Scientist: The target is a phosphoserine phosphatase from Pseudomonadota. The site lies mostly near its C-terminal end, along a strand and the neighboring helices and loops, and faces helices 2 and 3 of a 65-residue minibinder.

The target sequence is: MAFADFGLLVSDMDSTLINIECIDEIADIKGIKPQVAEITERAMRGELDFAAALRERVALLKGLDESALRQVYEERLRLNPGAERLLDACKRFGIKTLLVSGGFTYFTERLKADYGLDYAYANQLEIIDGKLTGRLQGDIVDAEAKKRLLIATRDALELNPGQVIAVGDGANDLPMLREAGIGVAYHAKPRVSAEADIAIEHGGLDTILRLFH

The starting binder is: MSEDEEVREEVRRAKPGTVYRVKRKARRVFTAFLNGGDVPDRDVRQLLELYLEIKRKVEEVEARQ

Computed backbone of the complex, before any changes:
């Protein structure tokens, strides 16, 4: 099997394609990182589902100037090591790229434009008069949504299940990682690494290319 | 019969629990290779093909209950 035999690469954004968790960096700019962390801890204890936790964290961003999002993108966000080389290989071999994220379209749309991704999906922050309203627009992109978007994109491209590579770092990526032909855990927690087909524990995202030499 | 062909044959014949055990072991070996192994490109490709065959067999067994 060669890399060219694949037709779709699917990647999570936060802590996978990029170096940061965007919502944490936004919270840091607003000085509310502890408040955001408390909600995340409640969700990890099972007291909130993903959608409820996301809505509560976004509500804390109400009133924040939209320029904070630009500051995060320009000053804090970088592609993880090897990501650009991996994406360039996808372009060279005609492999489509899908970015799916429980984060925000502000970032995924800019990443799509800057790096020539084919598809990008995330949650949309409501912004009115240059300020975050503390609300989301549209449906929530949770773990099951990532899986559904992988399947829908795969099927629209007329690819077999075995022609998809997916990469992620968190438990919310496991449904899509299991659905892919090859599921890749990137610097992930032990459970995610154990359940994925492949774990990158050292090195960058371009380690994926070593599978096909 | 090569080692790769022998494993493929054993996977085809194995009971569901044995197939899952073989998949788990293959995943561990392959992941260790990627994170530090020095293996010729041909061997990497062969390992990938073997692993994907085992994965498909496990999925077939799991789909049957």
């Amino acid at each position: 099997m060669a890399f060219a035999d694949f037709g779709l690469l699917v990647s999570d954004m936060d802590s996978t394609l990029i170096n940061i968790e965007c919502i944490d960096e936004i919270a840091d700019i607003k000085g509310i990182k502890p408040q955001v962390a408390e909600i995340t801890e409640r969700a990890m204890r099972g007291e909130l589902d993903f959608a409820a936790a996301l809505r509560e964290r976004v509500a804390l961003l109400k009133g924040l100037d939209e320029s904070a999002l630009r500051q995060v993108y320009e000053e804090r966000l970088r592609l993880n090591p090897g990501a650009e080389r991996l994406l360039d290989a996808c372009k060279r071999f005609g492999i489509k790229t899908l970015l799916v994220s429980g984060g925000f379209t502000y970032f995924t749309e800019r990443l799509k434009a800057d790096y020539g991704l084919d598809y990008a999906y995330a949650n949309q922050l409501e912004i009115i008069d240059g300020k975050l309203t503390g609300r989301l627009q549209g449906d929530i992109v949770d773990a099951e949504a990532k899986k559904r978007l992988l399947i829908a994109t795969r099927d629209a491209l007329e690819l077999n299940p075995g022609q998809v590579i997916a990469v992620g770092d968190g438990a919310n990526d496991l449904p899509m990682l299991r659905e892919a032909g090859i599921g890749v855990a990137y610097h992930a927690k032990p459970r995610v690494s154990a359940e994925a087909d492949i774990a990158i524990e050292h090195g960058g995202l371009d380690t994926i290319l070593r599978l096909f030499h | 019969m090569s080692e790769d062909e022998e494993v493929r044959e054993e996977v085809r014949r194995a009971k569901p629990g044995t197939v899952y055990r073989v998949k788990r072991k293959a995943r561990r070996v392959f992941t260790a290779f990627l994170n530090g192994g020095d293996v010729p490109d041909r061997d990497v490709r062969q390992l990938l093909e073997l692993y994907l065959e085992i994965k498909r067999k496990v999925e077939e067994v799991e789909a049957r209950q």

How is each candidate judged?

Colleague: Against the parent, meaning the best design so far. All structures and outcomes here are computed predictions, and none is confirmed by experiment.

Scientist: What does K55T do, in the binder's helix 3?

Colleague: It scores below the parent, so Lys55 stays. The lysine forms a salt bridge with target Asp197 and hydrogen bonds to the backbone of target Ala180 and Gly181. With threonine, the binder cannot be placed reliably. A short, neutral side chain presumably lacks the reach and charge for those contacts.

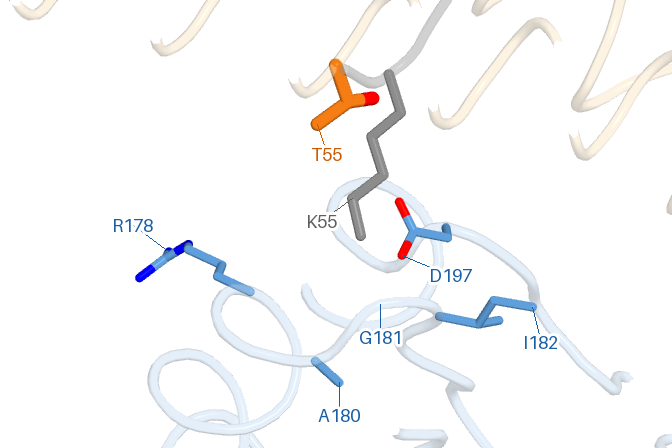
K55T is overlaid on the parent's pose near target Ala180, Gly181 and Asp197, with the old side chain gray, the new one orange and target residues blue. Only one of the repeated predictions is pictured each time, with dashes for its possible hydrogen bonds; some don't hold up in repeat predictions, and the text doesn't count them.

Scientist: And R45Q, in the same helix?

Colleague: The calculation strongly favors it, and it becomes the parent. Arginine rests against target His213, whereas glutamine hydrogen bonds to the backbone of target Arg210 and Phe212 and lies against Leu211 and Phe212. Binder Val39 and Asp41 also gain contacts with Arg210. Removing a positive charge near that target arginine may let the surfaces settle together.

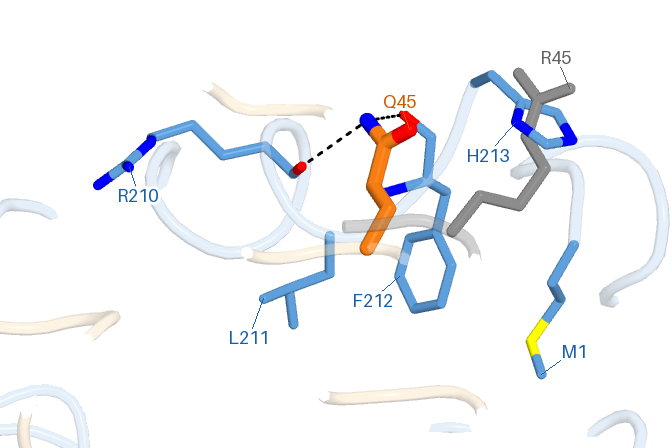
R45Q is shown with target Arg210, Leu211, Phe212 and His213.

Scientist: How does T31R fare, in helix 2?

Colleague: It is predicted to diminish binding sharply, so Thr31 stays. Threonine only grazes target Ala199 and Glu201. Arginine leans on Ala199, but binder Arg27 loses contacts with target Ala194 and Ala196, and binder Val39 loses its bond to target Arg210. The long side chain may push its neighbors out of position.

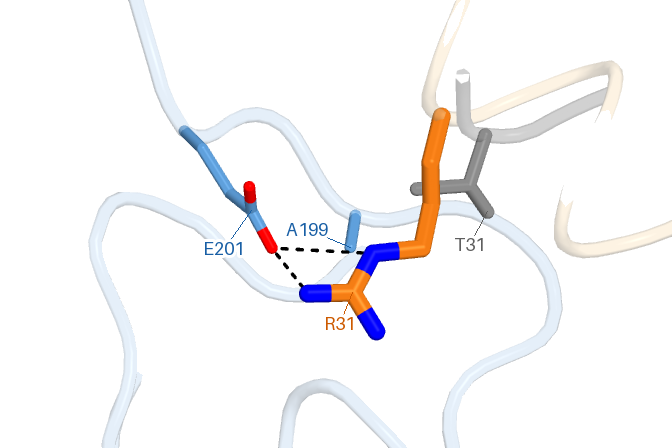
T31R appears beside target Ala199 and Glu201.

Scientist: What about L34N, a turn further along?

Colleague: This candidate scores far below the parent and is dropped. Leucine sits against target Thr207 and Leu211, while its backbone bonds to Arg210. Asparagine yields no dependable model of the complex, which suggests that a small polar amide is a poor match for this largely nonpolar patch.

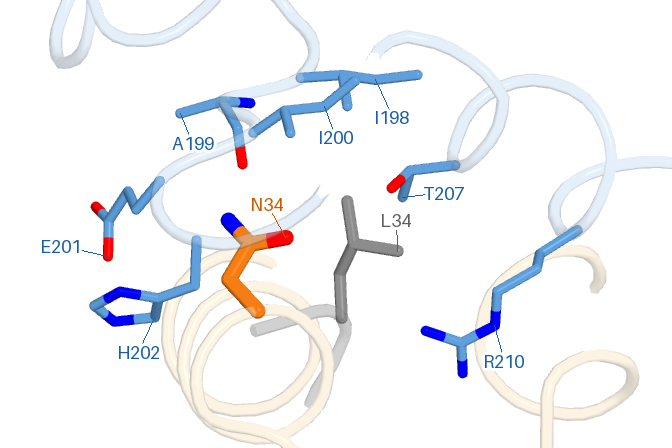
L34N is overlaid on the parent's pose near target Ile198, Thr207 and Arg210.

Scientist: And N35Y, next door?

Colleague: It is heavily disfavored by the calculation, and Asn35 stays. Asparagine hydrogen bonds to the backbone of target Ala199 and Glu201 and fits against Glu201 and His202. With tyrosine, the binder's placement is uncertain. The ring probably cannot reproduce the bonds of a compact amide.

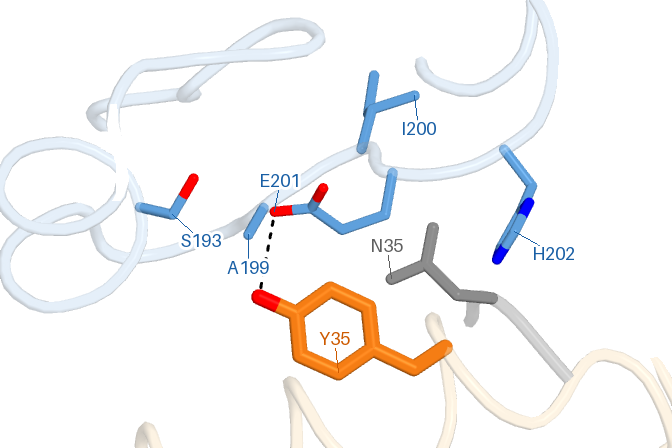
N35Y is shown with target Ala199, Glu201 and His202.

Scientist: What happens with G37P, in the loop between helices 2 and 3?

Colleague: It is predicted to boost binding and is carried forward. Neither residue keeps a contact with the target, though binder Glu49 gains one with target Met1. Proline restricts the backbone, so it may steady the loop linking the two binding helices.

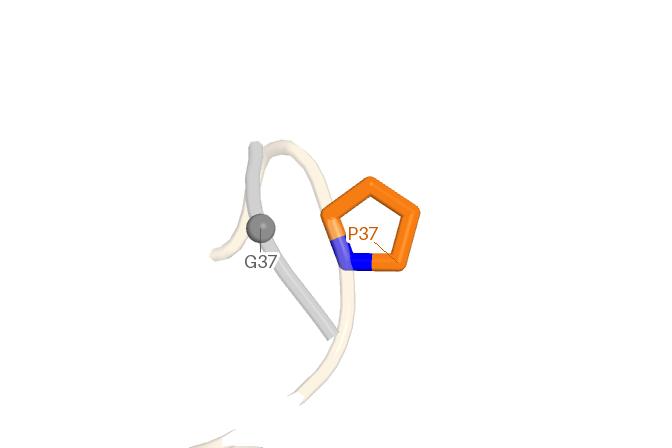
G37P is shown with no target residue close enough to draw.

Scientist: Back in helix 2, what does N35D do?

Colleague: It scores far below the parent and is set aside. Asparagine here bonds to the backbone of target Ala199, Glu201 and His202, and aspartate loses those bonds. It has nearly the same shape, but lacks the amide's hydrogen bond donor and puts a negative charge near Glu201. Both differences could contribute.

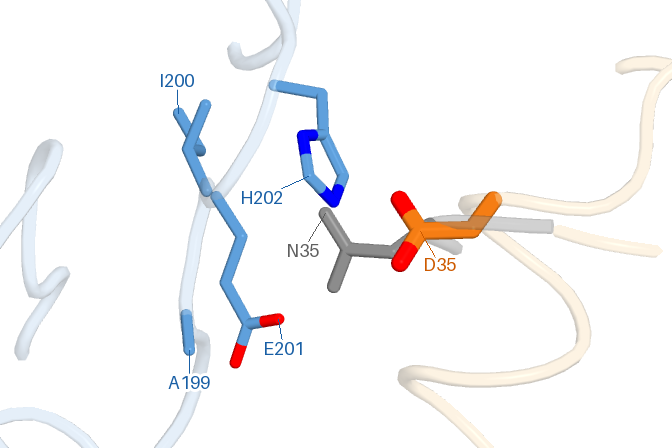
N35D appears beside target Ala199, Glu201 and His202.

Scientist: How about T31N, in that helix too?

Colleague: The calculation favors it, making it the new parent. Where threonine hardly reaches the target, asparagine hydrogen bonds to the backbone of target Asp197 and Ala199 and nestles against Ile198 and Ala199. Binder Val39 and Gln45 give up some contacts. A short amide seems to fit this strand's exposed backbone in a way that arginine does not.

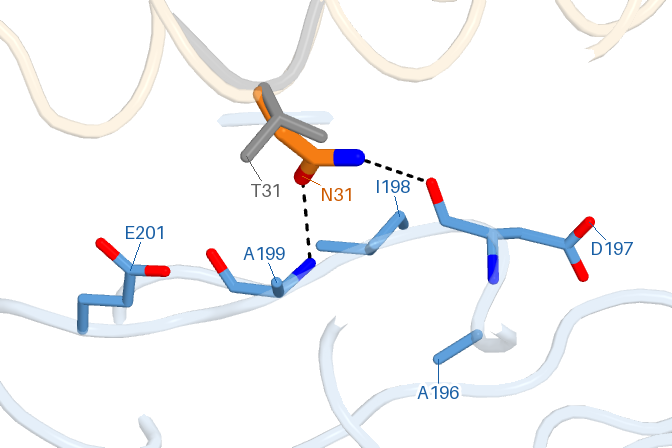
T31N is shown with target Asp197, Ile198 and Ala199.

Scientist: And N35S?

Colleague: Predicted binding falls steeply, so Asn35 remains. Serine only brushes target Glu201 and His202, without asparagine's backbone bonds, and binder Phe30 loses contact with target Leu211. Taken with tyrosine and aspartate, this suggests that the position needs both the amide's length and its bonding pattern.

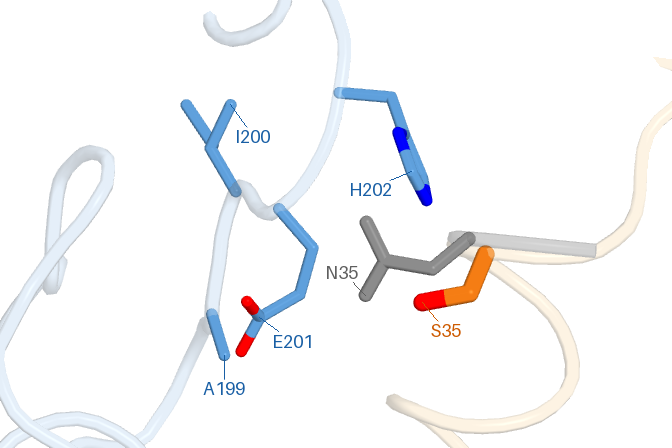
N35S appears near target Ala199, Glu201 and His202.

Scientist: What does Q45E do, in helix 3?

Colleague: It scores about level with the parent, which keeps Gln45. Glutamine's bond to the backbone of target Arg210 and its contact with Leu211 give way to a glutamate that touches and bonds to target His213. Either arrangement appears acceptable.

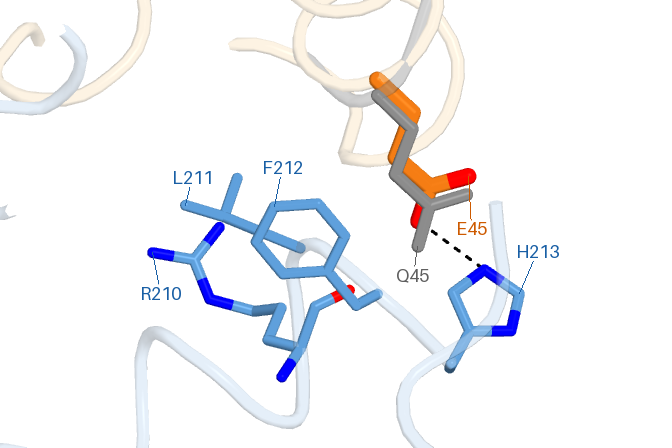
Q45E is shown with target Arg210, Leu211 and His213.

Scientist: And R42L, a turn earlier?

Colleague: Predicted binding is essentially unchanged, and Arg42 stays. Neither side chain has a lasting contact with the target, which may be why swapping a charge for a nonpolar group matters so little.

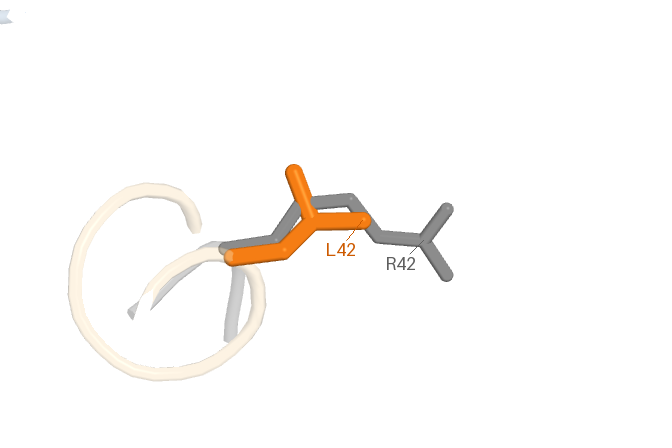
R42L is shown with no target residue within drawing range.

Scientist: What about D4V, over in helix 1?

Colleague: It scores above the parent and is carried forward. Neither aspartate nor valine consistently touches the target, and the only change elsewhere is that binder Asn31 loses contact with target Ile198. The contacts do not explain this gain.

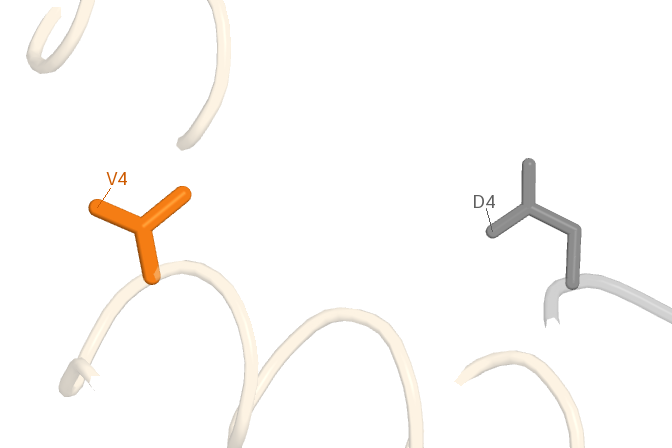
D4V is shown with the old binder overlaid on the new pose and no target residue nearby.

Scientist: How does R27H fare, in helix 2?

Colleague: The calculation has no clear preference, so Arg27 stays. Arginine bonds to the backbone of target Ser193, Ala194 and Ala196. Histidine keeps the Ala196 bond and rests on Ala194 and Asp197, while binder Leu34 and Leu48 gain contact with target Leu211. Arginine's fuller set of bonds seems dispensable.

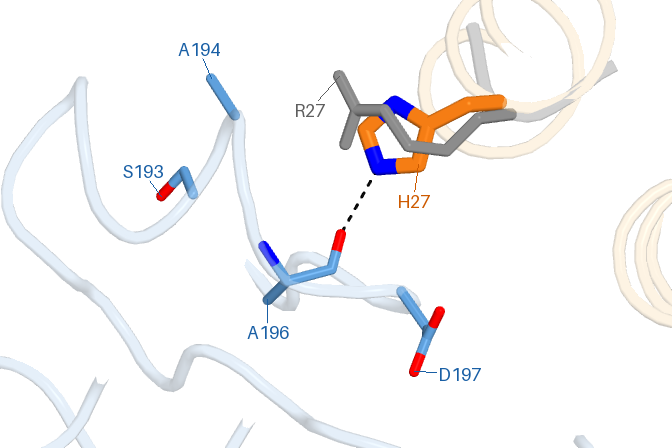
R27H appears with target Ser193, Ala194, Ala196 and Asp197.

Scientist: And Y51N, in helix 3?

Colleague: It is predicted to diminish binding greatly and is dropped. Tyrosine lies against target Asp197 and hydrogen bonds to it, while asparagine holds no stable contact. Binder Asn31 and Lys55 also lose bonds to the backbone of target Asp197 and Gly181, respectively. Asparagine is probably too short to span the gap that the ring fills.

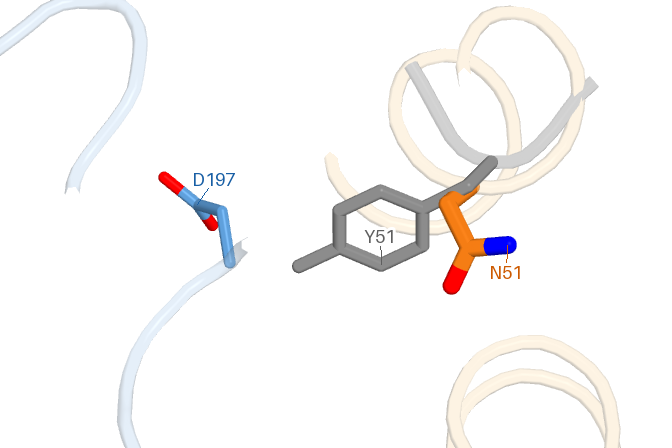
Y51N is shown beside target Asp197.

Scientist: What happens with Q45G?

Colleague: It roughly ties with the parent, and Gln45 stays. Glycine gives up the contacts with target Arg210, Leu211 and His213, while binder Leu34 and Leu48 pick up Leu211. Since glutamate and glycine both match glutamine, the earlier gain may owe more to removing arginine than to glutamine's own bonds.

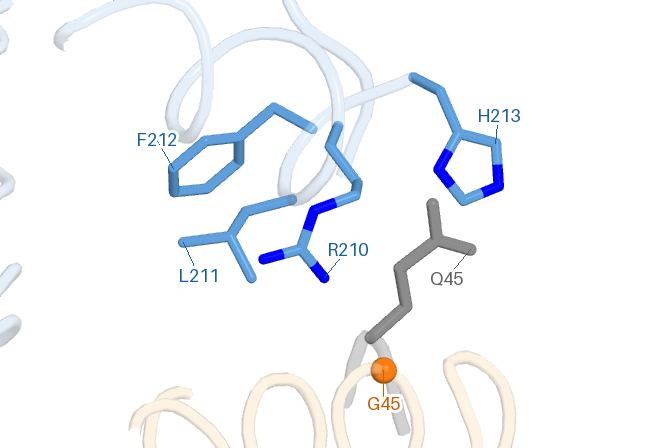
Q45G appears near target Arg210, Leu211 and His213.

Scientist: How about L34F, in helix 2?

Colleague: It is neither favored nor disfavored, so Leu34 remains. In this parent, leucine only skims target Ile198, Ala199, Thr207, Arg210 and Leu211. Phenylalanine presses against all of them and Ile200, but binder Asn35 loses its bond to target His202. Given the asparagine result, nonpolar character seems to matter here more than added bulk.

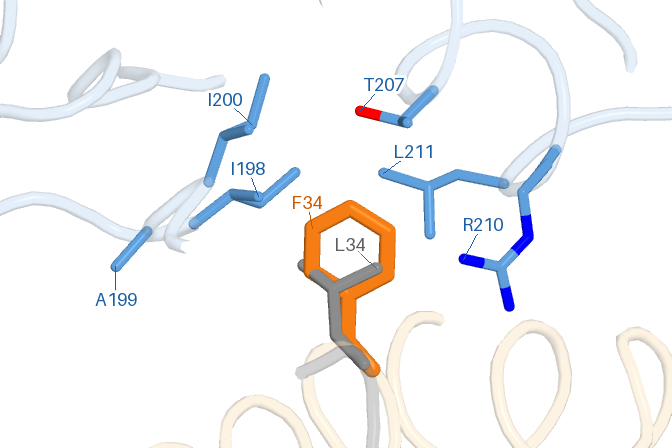
L34F is shown among target Ile198, Ile200, Thr207, Arg210 and Leu211.

Scientist: And R27K?

Colleague: Predicted binding holds about steady, and the parent keeps Arg27. Lysine retains the backbone bonds to target Ala194 and Ala196, loses the one to Ser193 and leans on Asp197. All three residues tried here bond to Ala196, so a range of donors may serve.

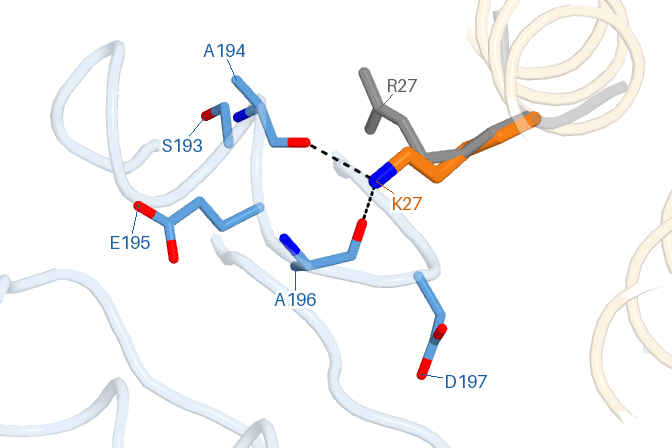
R27K appears with target Ser193, Ala194, Ala196 and Asp197.

Scientist: What does F30H do, in the same helix?

Colleague: The calculation strongly disfavors it, and Phe30 stays. Phenylalanine spans target Ile198 and Leu211. Histidine keeps Ile198 and adds a bond to the backbone of target Asp197, but loses Leu211. The smaller, more polar ring probably covers this hydrophobic surface poorly, and the new bond does not compensate.

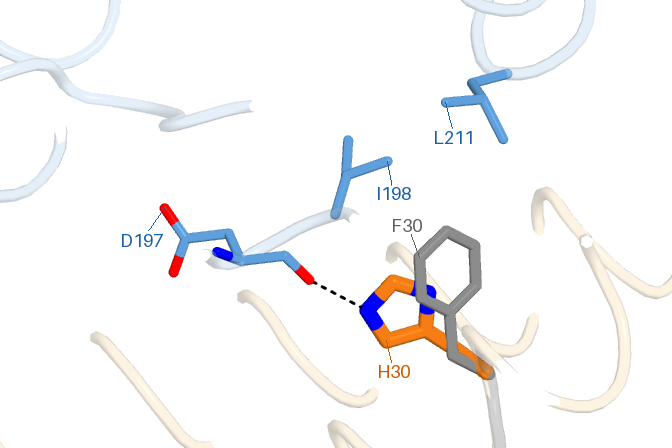
F30H is shown with target Asp197, Ile198 and Leu211.

Scientist: Which design is best overall?

Colleague: The one carrying D4V, T31N, G37P and R45Q. It scores far above the start, and its interface is predicted with confidence.

Its sequence is: MSEVEEVREEVRRAKPGTVYRVKRKARRVFNAFLNGPDVPDRDVQQLLELYLEIKRKVEEVEARQ

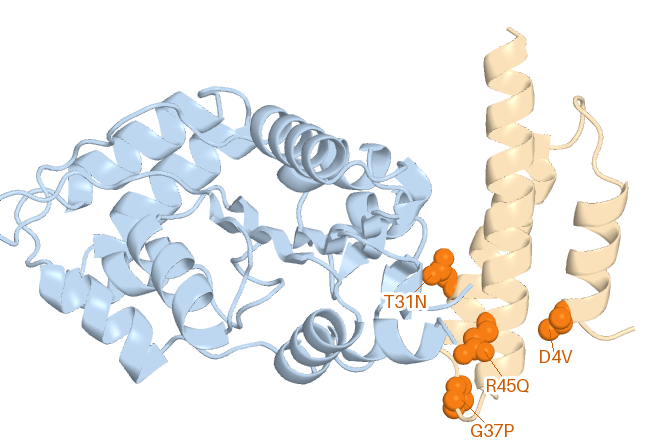
The whole final complex shows the target in pale blue and the binder in pale orange, with the side chains changed by D4V, T31N, G37P and R45Q as orange spheres.

Scientist: So what does this target want from a binder?

Colleague: The predictions favor short amides at binder positions 31 and 35, bonding to the target backbone between Asp197 and His202. Beside them they favor nonpolar side chains, with Phe30 covering target Ile198 and Leu211, and leucine or phenylalanine at 34. On binder helix 3, Tyr51 and Lys55 supply the reach and charge to hold target Asp197. Away from the interface, binder Pro37 and Val4 are favored for less certain reasons.

Binder position 27 accepts arginine, lysine or histidine, and 45 accepts glutamine, glutamate or glycine. The predictions argue against arginine at 31 or 45, polar replacements at 30 or 34, short side chains at 51 or 55, and trading Asn35 for something bulkier, smaller or acidic.